# Side-chain replacements in a minibinder for a fibronectin type-III domain protein

The target is a fibronectin type-III domain-containing protein from Araneoidea.

Target sequence: MNSFGKEVILSAEPAEISVDSVEALDSRTALLRWSLEYKGNLPIKRYHLQMKNYSTGGADWLDMDDKISANATSYTVRYLAPAVTYGFQLAAVNEAGHSNWEAKNLTMPADASYDTSKLQMMNLCGGAYR

Starting binder sequence: DRKLLRELYKLIREFYKLYKKIRFYAQVYAQIKRANQRRGDRERQQQRQELEEFAEFIRQLIRKYRRLRRKIIKAIRKLLQ

In silico complex, binder last:
Amino acid sequence: MNSFGKEVILSAEPAEISVDSVEALDSRTALLRWSLEYKGNLPIKRYHLQMKNYSTGGADWLDMDDKISANATSYTVRYLAPAVTYGFQLAAVNEAGHSNWEAKNLTMPADASYDTSKLQMMNLCGGAYR
Amino acid sequence: DRKLLRELYKLIREFYKLYKKIRFYAQVYAQIKRANQRRGDRERQQQRQELEEFAEFIRQLIRKYRRLRRKIIKAIRKLLQ
């Protein structure tokens, strides 16, 4: 009987997203941008962001925001530590489920009093891209 | 009772997510505060307002954590009646 009444969403497909960039806006703030390559068969309901702090070793992915607006194409993360490497992964969610997780890492710049990473931050925030 | 158990499970999940988020920010705050102690007086003063905003952000998360804890305790008491 279970094979009969079960609604199977065989034609429903998860979304496909691309994380386009993760950029430092300053030594404590990162900006994540993404685009939808494929929406799937169903409307996007929300996005789900997870983060990892690589300086703490063995860290699990932490849910930072699992209710990001379906209309969003960027997300700003505040209150990060300078000179720390973070992983960011994002999934789009529709009624069929989650997309694959798309991940990028970012090493936050040091504060200006620590080293020369500030030149790299300036390049990331506005240097080469239009 | 099944509905109440389902609600309690959801509350506990949210509670644990919030606890982990608070721990994440508390670790960052501690890192920044330690680094700030090694700066000159001028730089330390510039950071003070930002640190207070960050501390207030963490305090708001802790207040939400305490409210959620109260809801969980209340739900457990209903189950034990």

Nothing here is measured in a laboratory: both the structures and the outcomes are computed predictions.

## Helix 1 and its surroundings

The first candidate makes Q27->H and V28->L in the binder's helix 1, where Q27 grazes target T56 and V28 rests against target L80 and A81. It comes out far behind the starting design, which remains the parent, the best design so far. No reliable binding arrangement is predicted. Leucine may crowd a space that suits valine, but the histidine could also be responsible.

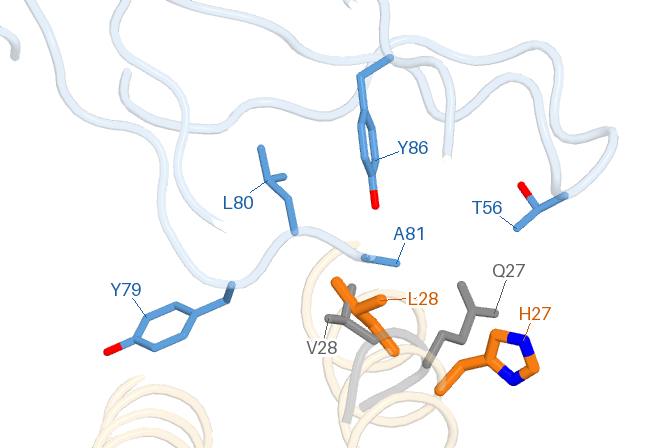
Binder V28->L and Q27->H near target T56, L80 and A81, with old side chains gray, new ones orange and target residues blue. These views use one predicted model apiece and draw its polar contacts as dashes; the description keeps to bonds found in a majority of the models.

The next candidate combines K21->D with F24->I. Binder K21 lies against target M64 and hydrogen-bonds to its backbone, while F24 sits among target L62, M64, L80 and Y86. The prediction puts it far behind, again without a dependable complex. Aspartate probably cannot replace lysine's reach or its hydrogen-bond donor, and isoleucine offers the hydrophobic patch less surface than a ring.

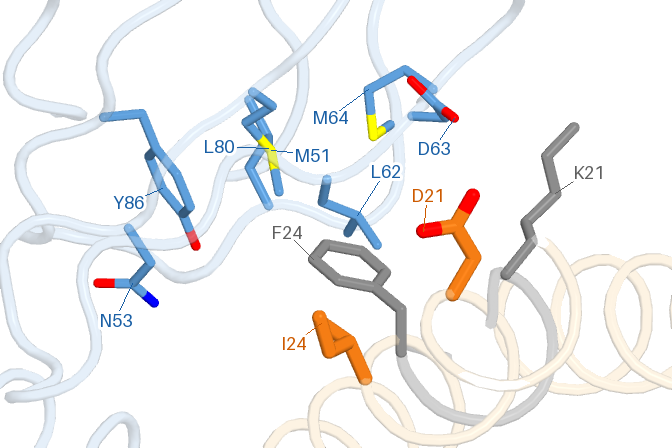
Binder F24->I and K21->D beside target L62, M64, L80 and Y86.

K17->N changes the binder lysine that forms a salt bridge with target D66, and V28->M changes the valine beside target L80 and A81. Together they come out far behind. N17 only brushes target D63, M28 meets target L80 and Y86 instead of A81, and binder E50 loses its salt bridge to target R28. Either the lost charge pairs or methionine's length could account for this.

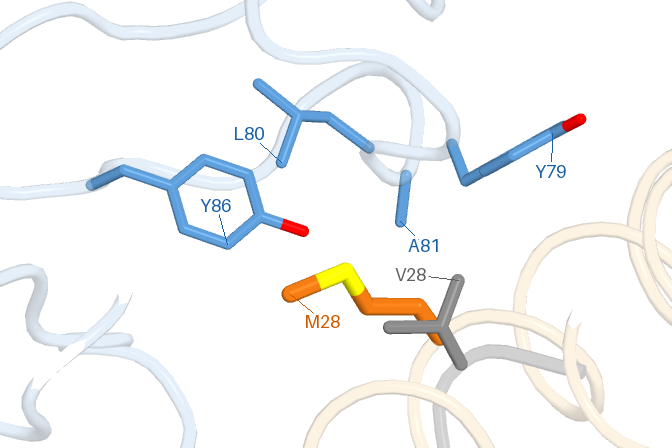
Binder V28->M among target Y79, L80, A81 and Y86.

Another candidate carries Y25->E and R39->D. Binder Y25 covers target M64 and Y79, and R39, in the loop, pairs with target D111 while lying near the like-charged target R28. This one falls far behind, with no trustworthy placement. Plausibly, glutamate is too polar for the surface the tyrosine covers, aspartate repels D111, or both.

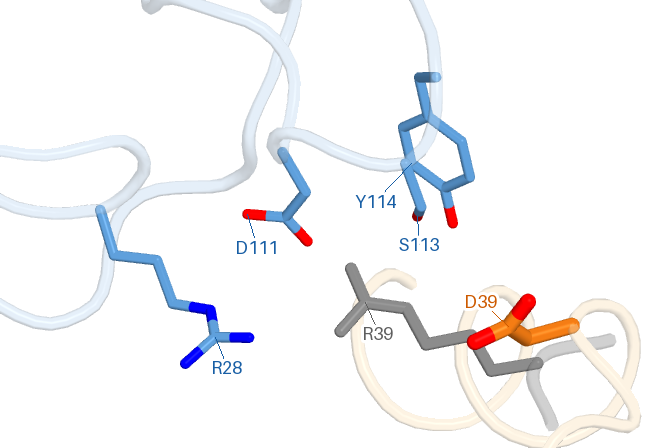
Binder R39->D near target R28 and D111, with the variant laid onto the parent's pose.

K17->S and K21->G replace the binder lysines that engage target D66 and M64, respectively. The pair comes out far behind in the prediction. S17 hydrogen-bonds to target D63, G21 scarcely reaches target L62, and binder F24 trades target L80 for M51. The new hydrogen bond seems poor compensation for the lysines' contacts, and glycine may also loosen the helix.

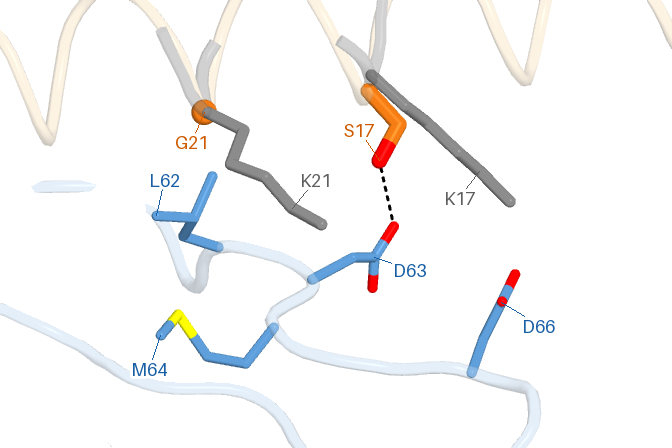
Binder K17->S and K21->G alongside target L62, D63, M64 and D66.

K20->I and Q27->Y alter binder residues that only skim target L62 and T56, respectively. The candidate comes out behind. I20 remains peripheral and Y27 finds no steady partner, yet the binder moves: its K21 gains target L62 and the D63 backbone, while its K17, F24 and Y25 lose target D66, L80 and M64, respectively. Residues at the rim can apparently affect how the whole helix sits.

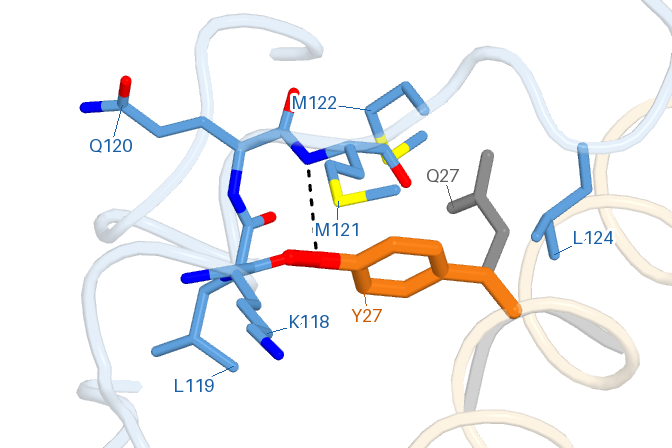
Binder Q27->Y with target K118 to M122 and L124, the old binder laid onto the new pose.

## The faces around target R28, D63 and Y79

In the binder's helix 2, Q47->E changes a hydrogen-bond partner of target R28, and F57->N changes a ring lying against target Y79. The result is far behind the parent. E47 hardly reaches R28 despite its opposite charge, and N57 makes only glancing contact with Y79, which binder Y25 also leaves. New contacts elsewhere, including a hydrogen bond from binder E53 to Y79, do not compensate. Reduced aromatic cover over Y79 is a likely contributor.

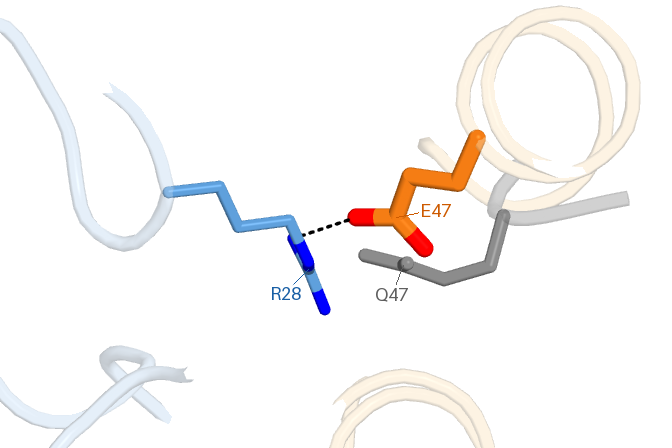
Binder Q47->E near target R28.

K17->N returns, now with I32->V. In the parent, binder K17 pairs with target D66 and I32 leans on target R28. This candidate comes out ahead in the prediction and becomes the parent, carrying both replacements forward. N17 settles against target D63 and hydrogen-bonds to its backbone. V32 keeps its contact with R28, which gains binder F54 but loses the hydrogen bond from binder Q47. Shorter side chains may let the helix seat better, though neither earns the credit alone. Since N17 is acceptable here, M28 becomes the likelier cause of the earlier setback that involved both.

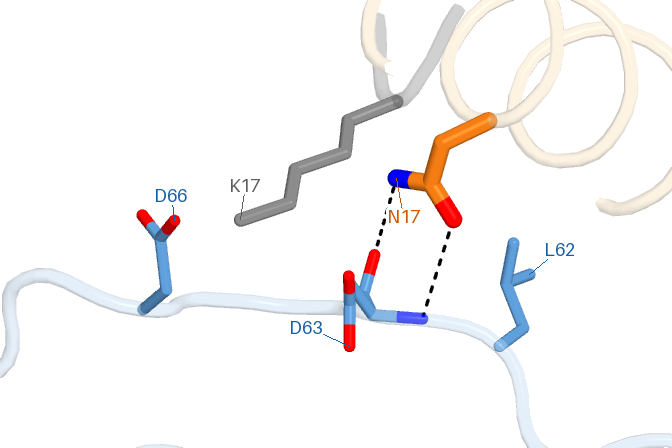
Binder K17->N beside target L62, D63 and D66.

V28->L is next paired with F54->T. Binder V28 contacts target L80 and A81, and F54 spans target R28 and Y79. The prediction leaves this candidate far behind. L28 keeps valine's partners and T54 hydrogen-bonds to R28, but the binder is displaced and its V32 loses R28. Leucine has now appeared in two large setbacks, suggesting limited room at binder position 28.

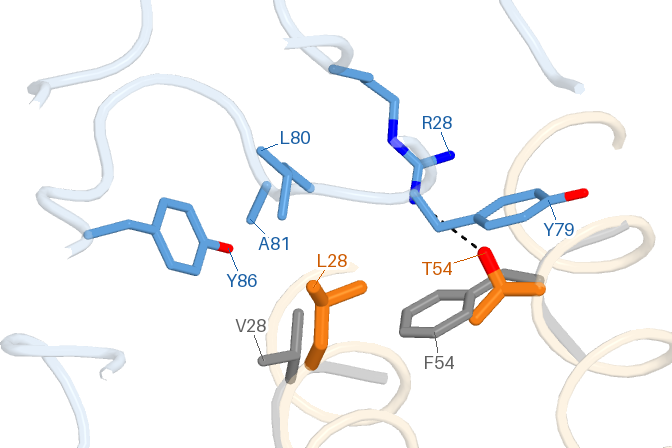
Binder V28->L and F54->T near target R28, Y79, L80 and A81, the old binder laid onto the new pose.

K20->G removes a binder side chain now resting on target L62, while F54->H changes the ring between target R28 and Y79. The candidate comes out level, so the parent is kept. G20 largely gives up L62, whereas H54 stays against Y79 and hydrogen-bonds to R28, and binder E53 also meets Y79. Unless the effects cancel, K20 contributes little and position 54 accepts a polar ring.

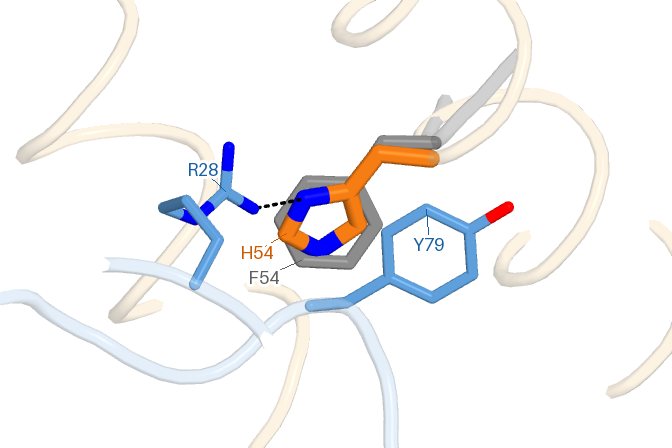
Binder F54->H with target R28 and Y79.

V28->M and Q31->I change the binder valine at target L80 and A81 and a glutamine just within reach of target A81 and P82. They come out behind. In a shifted complex, M28 retains only A81, I31 meets target Y114 and L119, and binder F24 loses L80. A long side chain at position 28 may be levering helix 1 off its site.

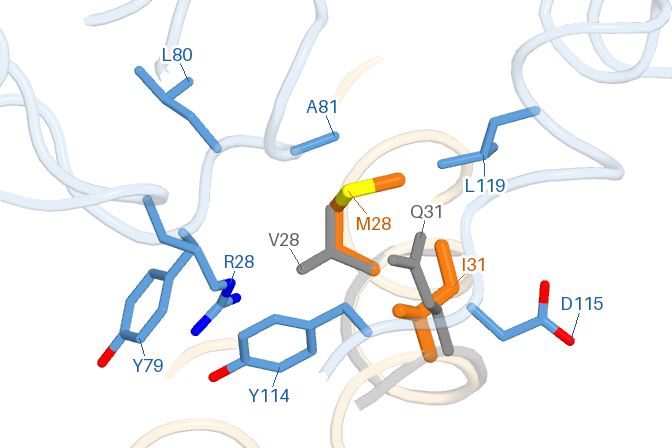
Binder V28->M and Q31->I with target L80, A81, Y114 and L119, the old binder laid onto the new pose.

E53->Q neutralizes the binder's salt-bridge partner for target R78, and F57->A removes a ring from target Y79. This candidate lands far behind the parent. Q53 still hydrogen-bonds to R78 and A57 still touches Y79, but binder N17 loses its backbone hydrogen bond to target D63 and F24 leaves target L80. As with asparagine, a small residue at position 57 may support the interface poorly, although the lost charge is not separately tested.

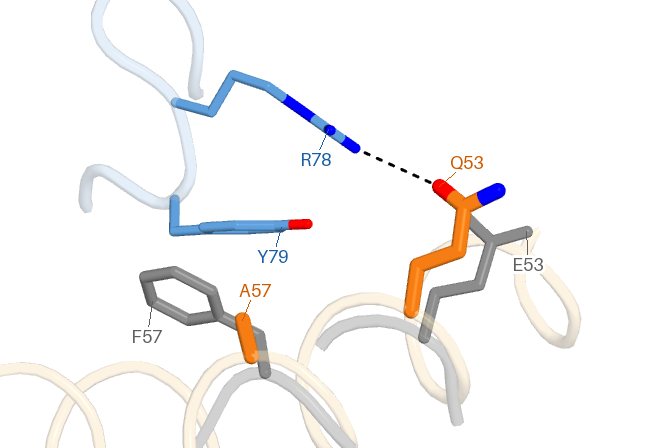
Binder E53->Q and F57->A facing target R78 and Y79.

R39->T and F54->Y follow. Binder R39 has a salt bridge to target D111 and a hydrogen bond to target S113, while F54 contacts target R28 and Y79. The prediction shows a tie, and neither is retained. T39 rests against S113, and Y54 keeps Y79 while hydrogen-bonding to the backbone of target L80. Gains at binder Q27 and Q31 may offset losses at K21, F24 and V32, and the loop's salt bridge appears dispensable.

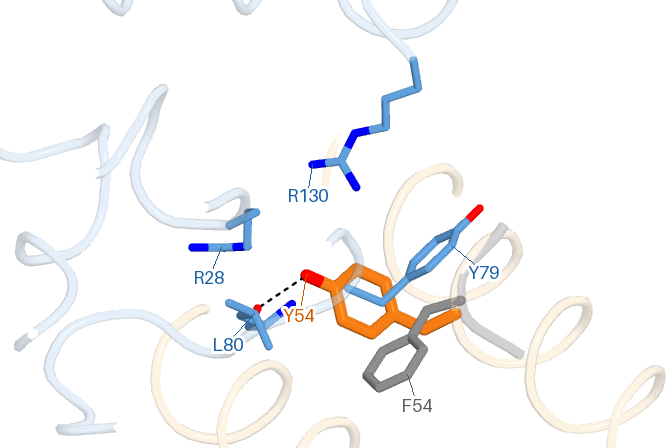
Binder F54->Y near target R28, Y79 and L80, the old binder laid onto the new pose.

## The target's Y79 to P82 loop and its neighbors

V28->N is combined with Q31->I, replacing the binder valine against target L80 and A81 and the glutamine that grazes target A81 and P82. The candidate comes out ahead, and both replacements pass into the new parent. N28 keeps valine's contacts and adds hydrogen bonds to target Y86 and the backbone of target Y79, while I31 lies against A81 and P82. Binder N36 gains a hydrogen bond to target R28, although binder E53 loses its salt bridge to target R78 and F54 leaves R28.

A compact amide seems to satisfy polar groups that valine cannot, while isoleucine suits the nonpolar alanine and proline. The earlier candidate with I31 differs only in having M28, so asparagine is clearly favored over methionine here. How the gain over the parent divides between N28 and I31 is unresolved.

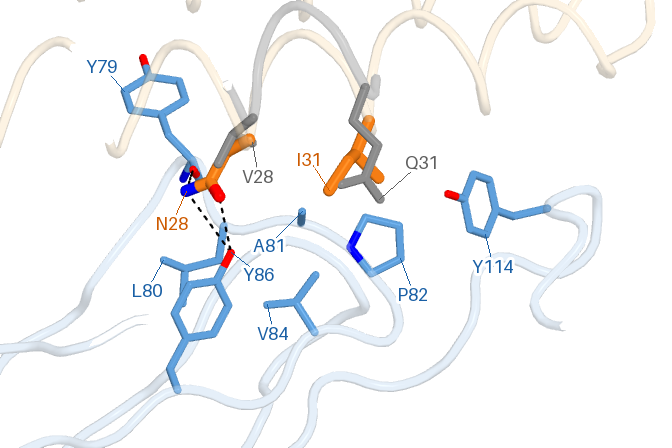
Binder V28->N and Q31->I against target Y79, L80, A81, P82 and Y86.

N17->F and N28->L exchange the binder asparagines that hydrogen-bond to target D63 and to target Y79 and Y86, respectively. The pair comes out far behind. F17 meets target D60, L28 holds only target A81, and the binder slides toward target Y114 and L119, taking its K21 off target M64 and its F24 off target L62. Neither new side chain can hydrogen-bond, and their bulk probably adds to the displacement.

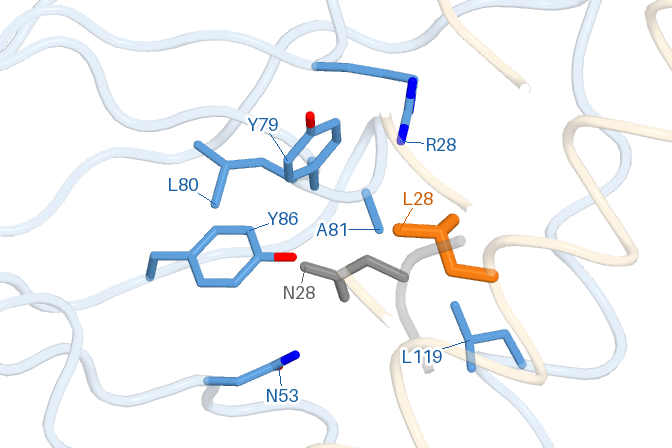
Binder N28->L with target Y79, L80, A81, Y86 and L119.

R39->Q changes the binder arginine that pairs with target D111 near target R28, and E50->D shortens a binder residue that now has no steady partner. The candidate is level with the parent, which stays. Q39 touches D111 and D50 remains unengaged. Losing an attraction to D111 may be balanced by relieving repulsion from R28.

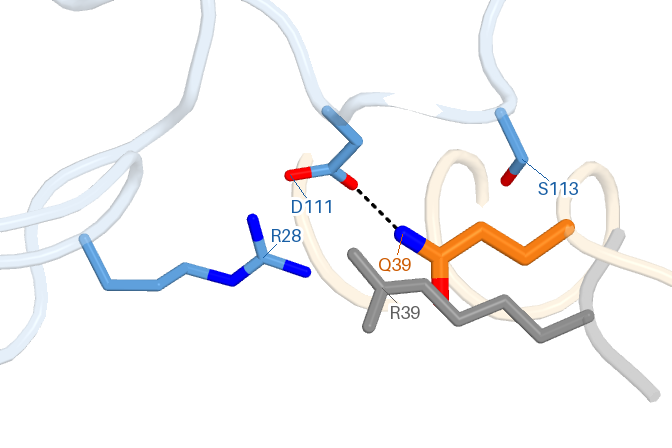
Binder R39->Q near target R28, D111 and S113.

N28->Y and V32->A come next. Binder N28 is hydrogen-bonded to target Y79 and Y86, and V32 contacts target R28 and A81. In the prediction, the candidate finishes far behind. The binder moves, with Y28 against target A81 and L119 and A32 just brushing target Y114. Binder F24 and Y25 both leave target M64. The ring is probably too large for position 28, while alanine may underfill position 32.

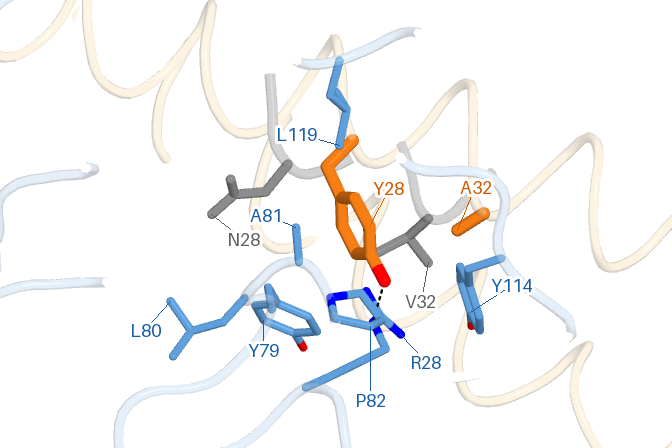
Binder N28->Y and V32->A with target R28, A81, Y114 and L119.

## The binder's loop and helix 2

R39->Q recurs with D41->Q. Binder R39 forms the salt bridge to target D111, whereas D41 has no lasting target contact. The candidate comes out neither ahead nor behind and is not kept. Q39 hydrogen-bonds to D111 and rests against target S113, and Q41 stays free. Neutral polar residues again seem adequate at this edge.

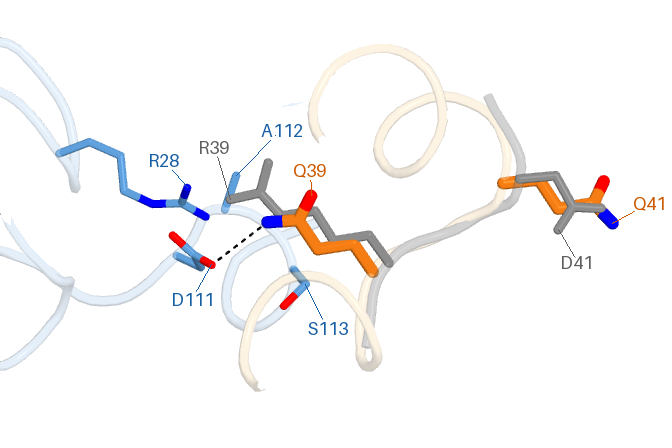
Binder R39->Q and D41->Q near target R28, D111 and S113, the old binder laid onto the new pose.

F54->S and F57->Y replace binder rings that both lie against target Y79. The prediction is about even, leaving the parent in place. Both new residues still contact Y79, and binder E53 regains target R78, while binder K21 stops resting on target M64 and N36 loses target R28. A ring therefore seems optional at position 54, at least when position 57 keeps one.

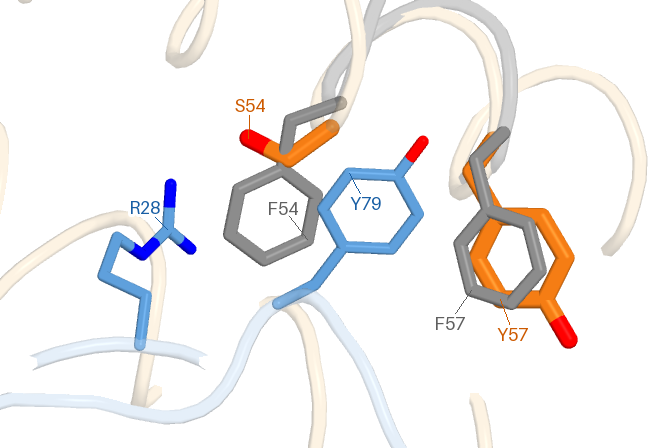
Binder F54->S and F57->Y with target R28 and Y79.

## What the target wants from a binder

The best design carries K17->N, V28->N, Q31->I and I32->V. It comes out far ahead of the starting design, with a confidently predicted interface.

Its sequence: DRKLLRELYKLIREFYNLYKKIRFYAQNYAIVKRANQRRGDRERQQQRQELEEFAEFIRQLIRKYRRLRRKIIKAIRKLLQ

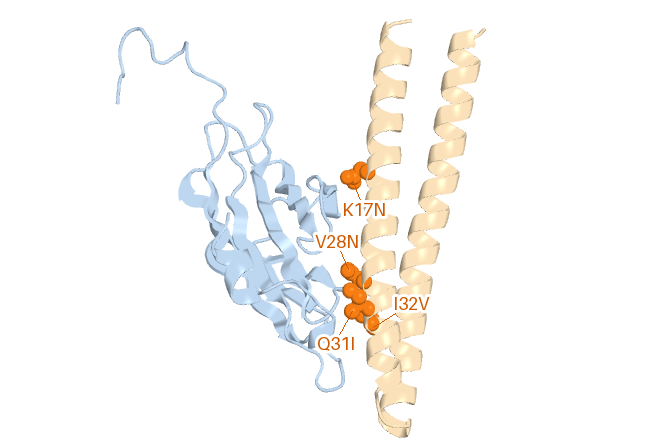
The whole final complex, with the target pale blue, the binder pale orange and side chains that differ from the start as orange spheres.

The predictions favor an interface carried mainly by the binder's helix 1. Binder F24 covers target M51, N53, L62, M64, L80 and Y86, and Y25 spans target M64 and Y79. Beside these rings, binder N17 and K21 hydrogen-bond to the exposed backbone of target D63 and M64. Every candidate that replaces K21, F24 or Y25 falls far behind, although always with another replacement present.

At the target's Y79 to P82 loop, the predictions favor a compact residue at binder position 28, best of all asparagine accompanied by isoleucine at 31, with valine at 32 against target R28 and A81. On helix 2, they favor an aromatic residue at position 57 against target Y79. Binder position 54 is more permissive, as is position 39 toward neutral polar residues.

The computed results argue against leucine, methionine or tyrosine at binder position 28, small residues at 57, and acidic replacements at 21, 25 or 39, with the caveat that each is tested only in a pair. The starting design's salt bridges to target D66 and R78 need not be preserved, since the best design lacks both. Close fit and backbone hydrogen bonds appear to matter more to predicted binding.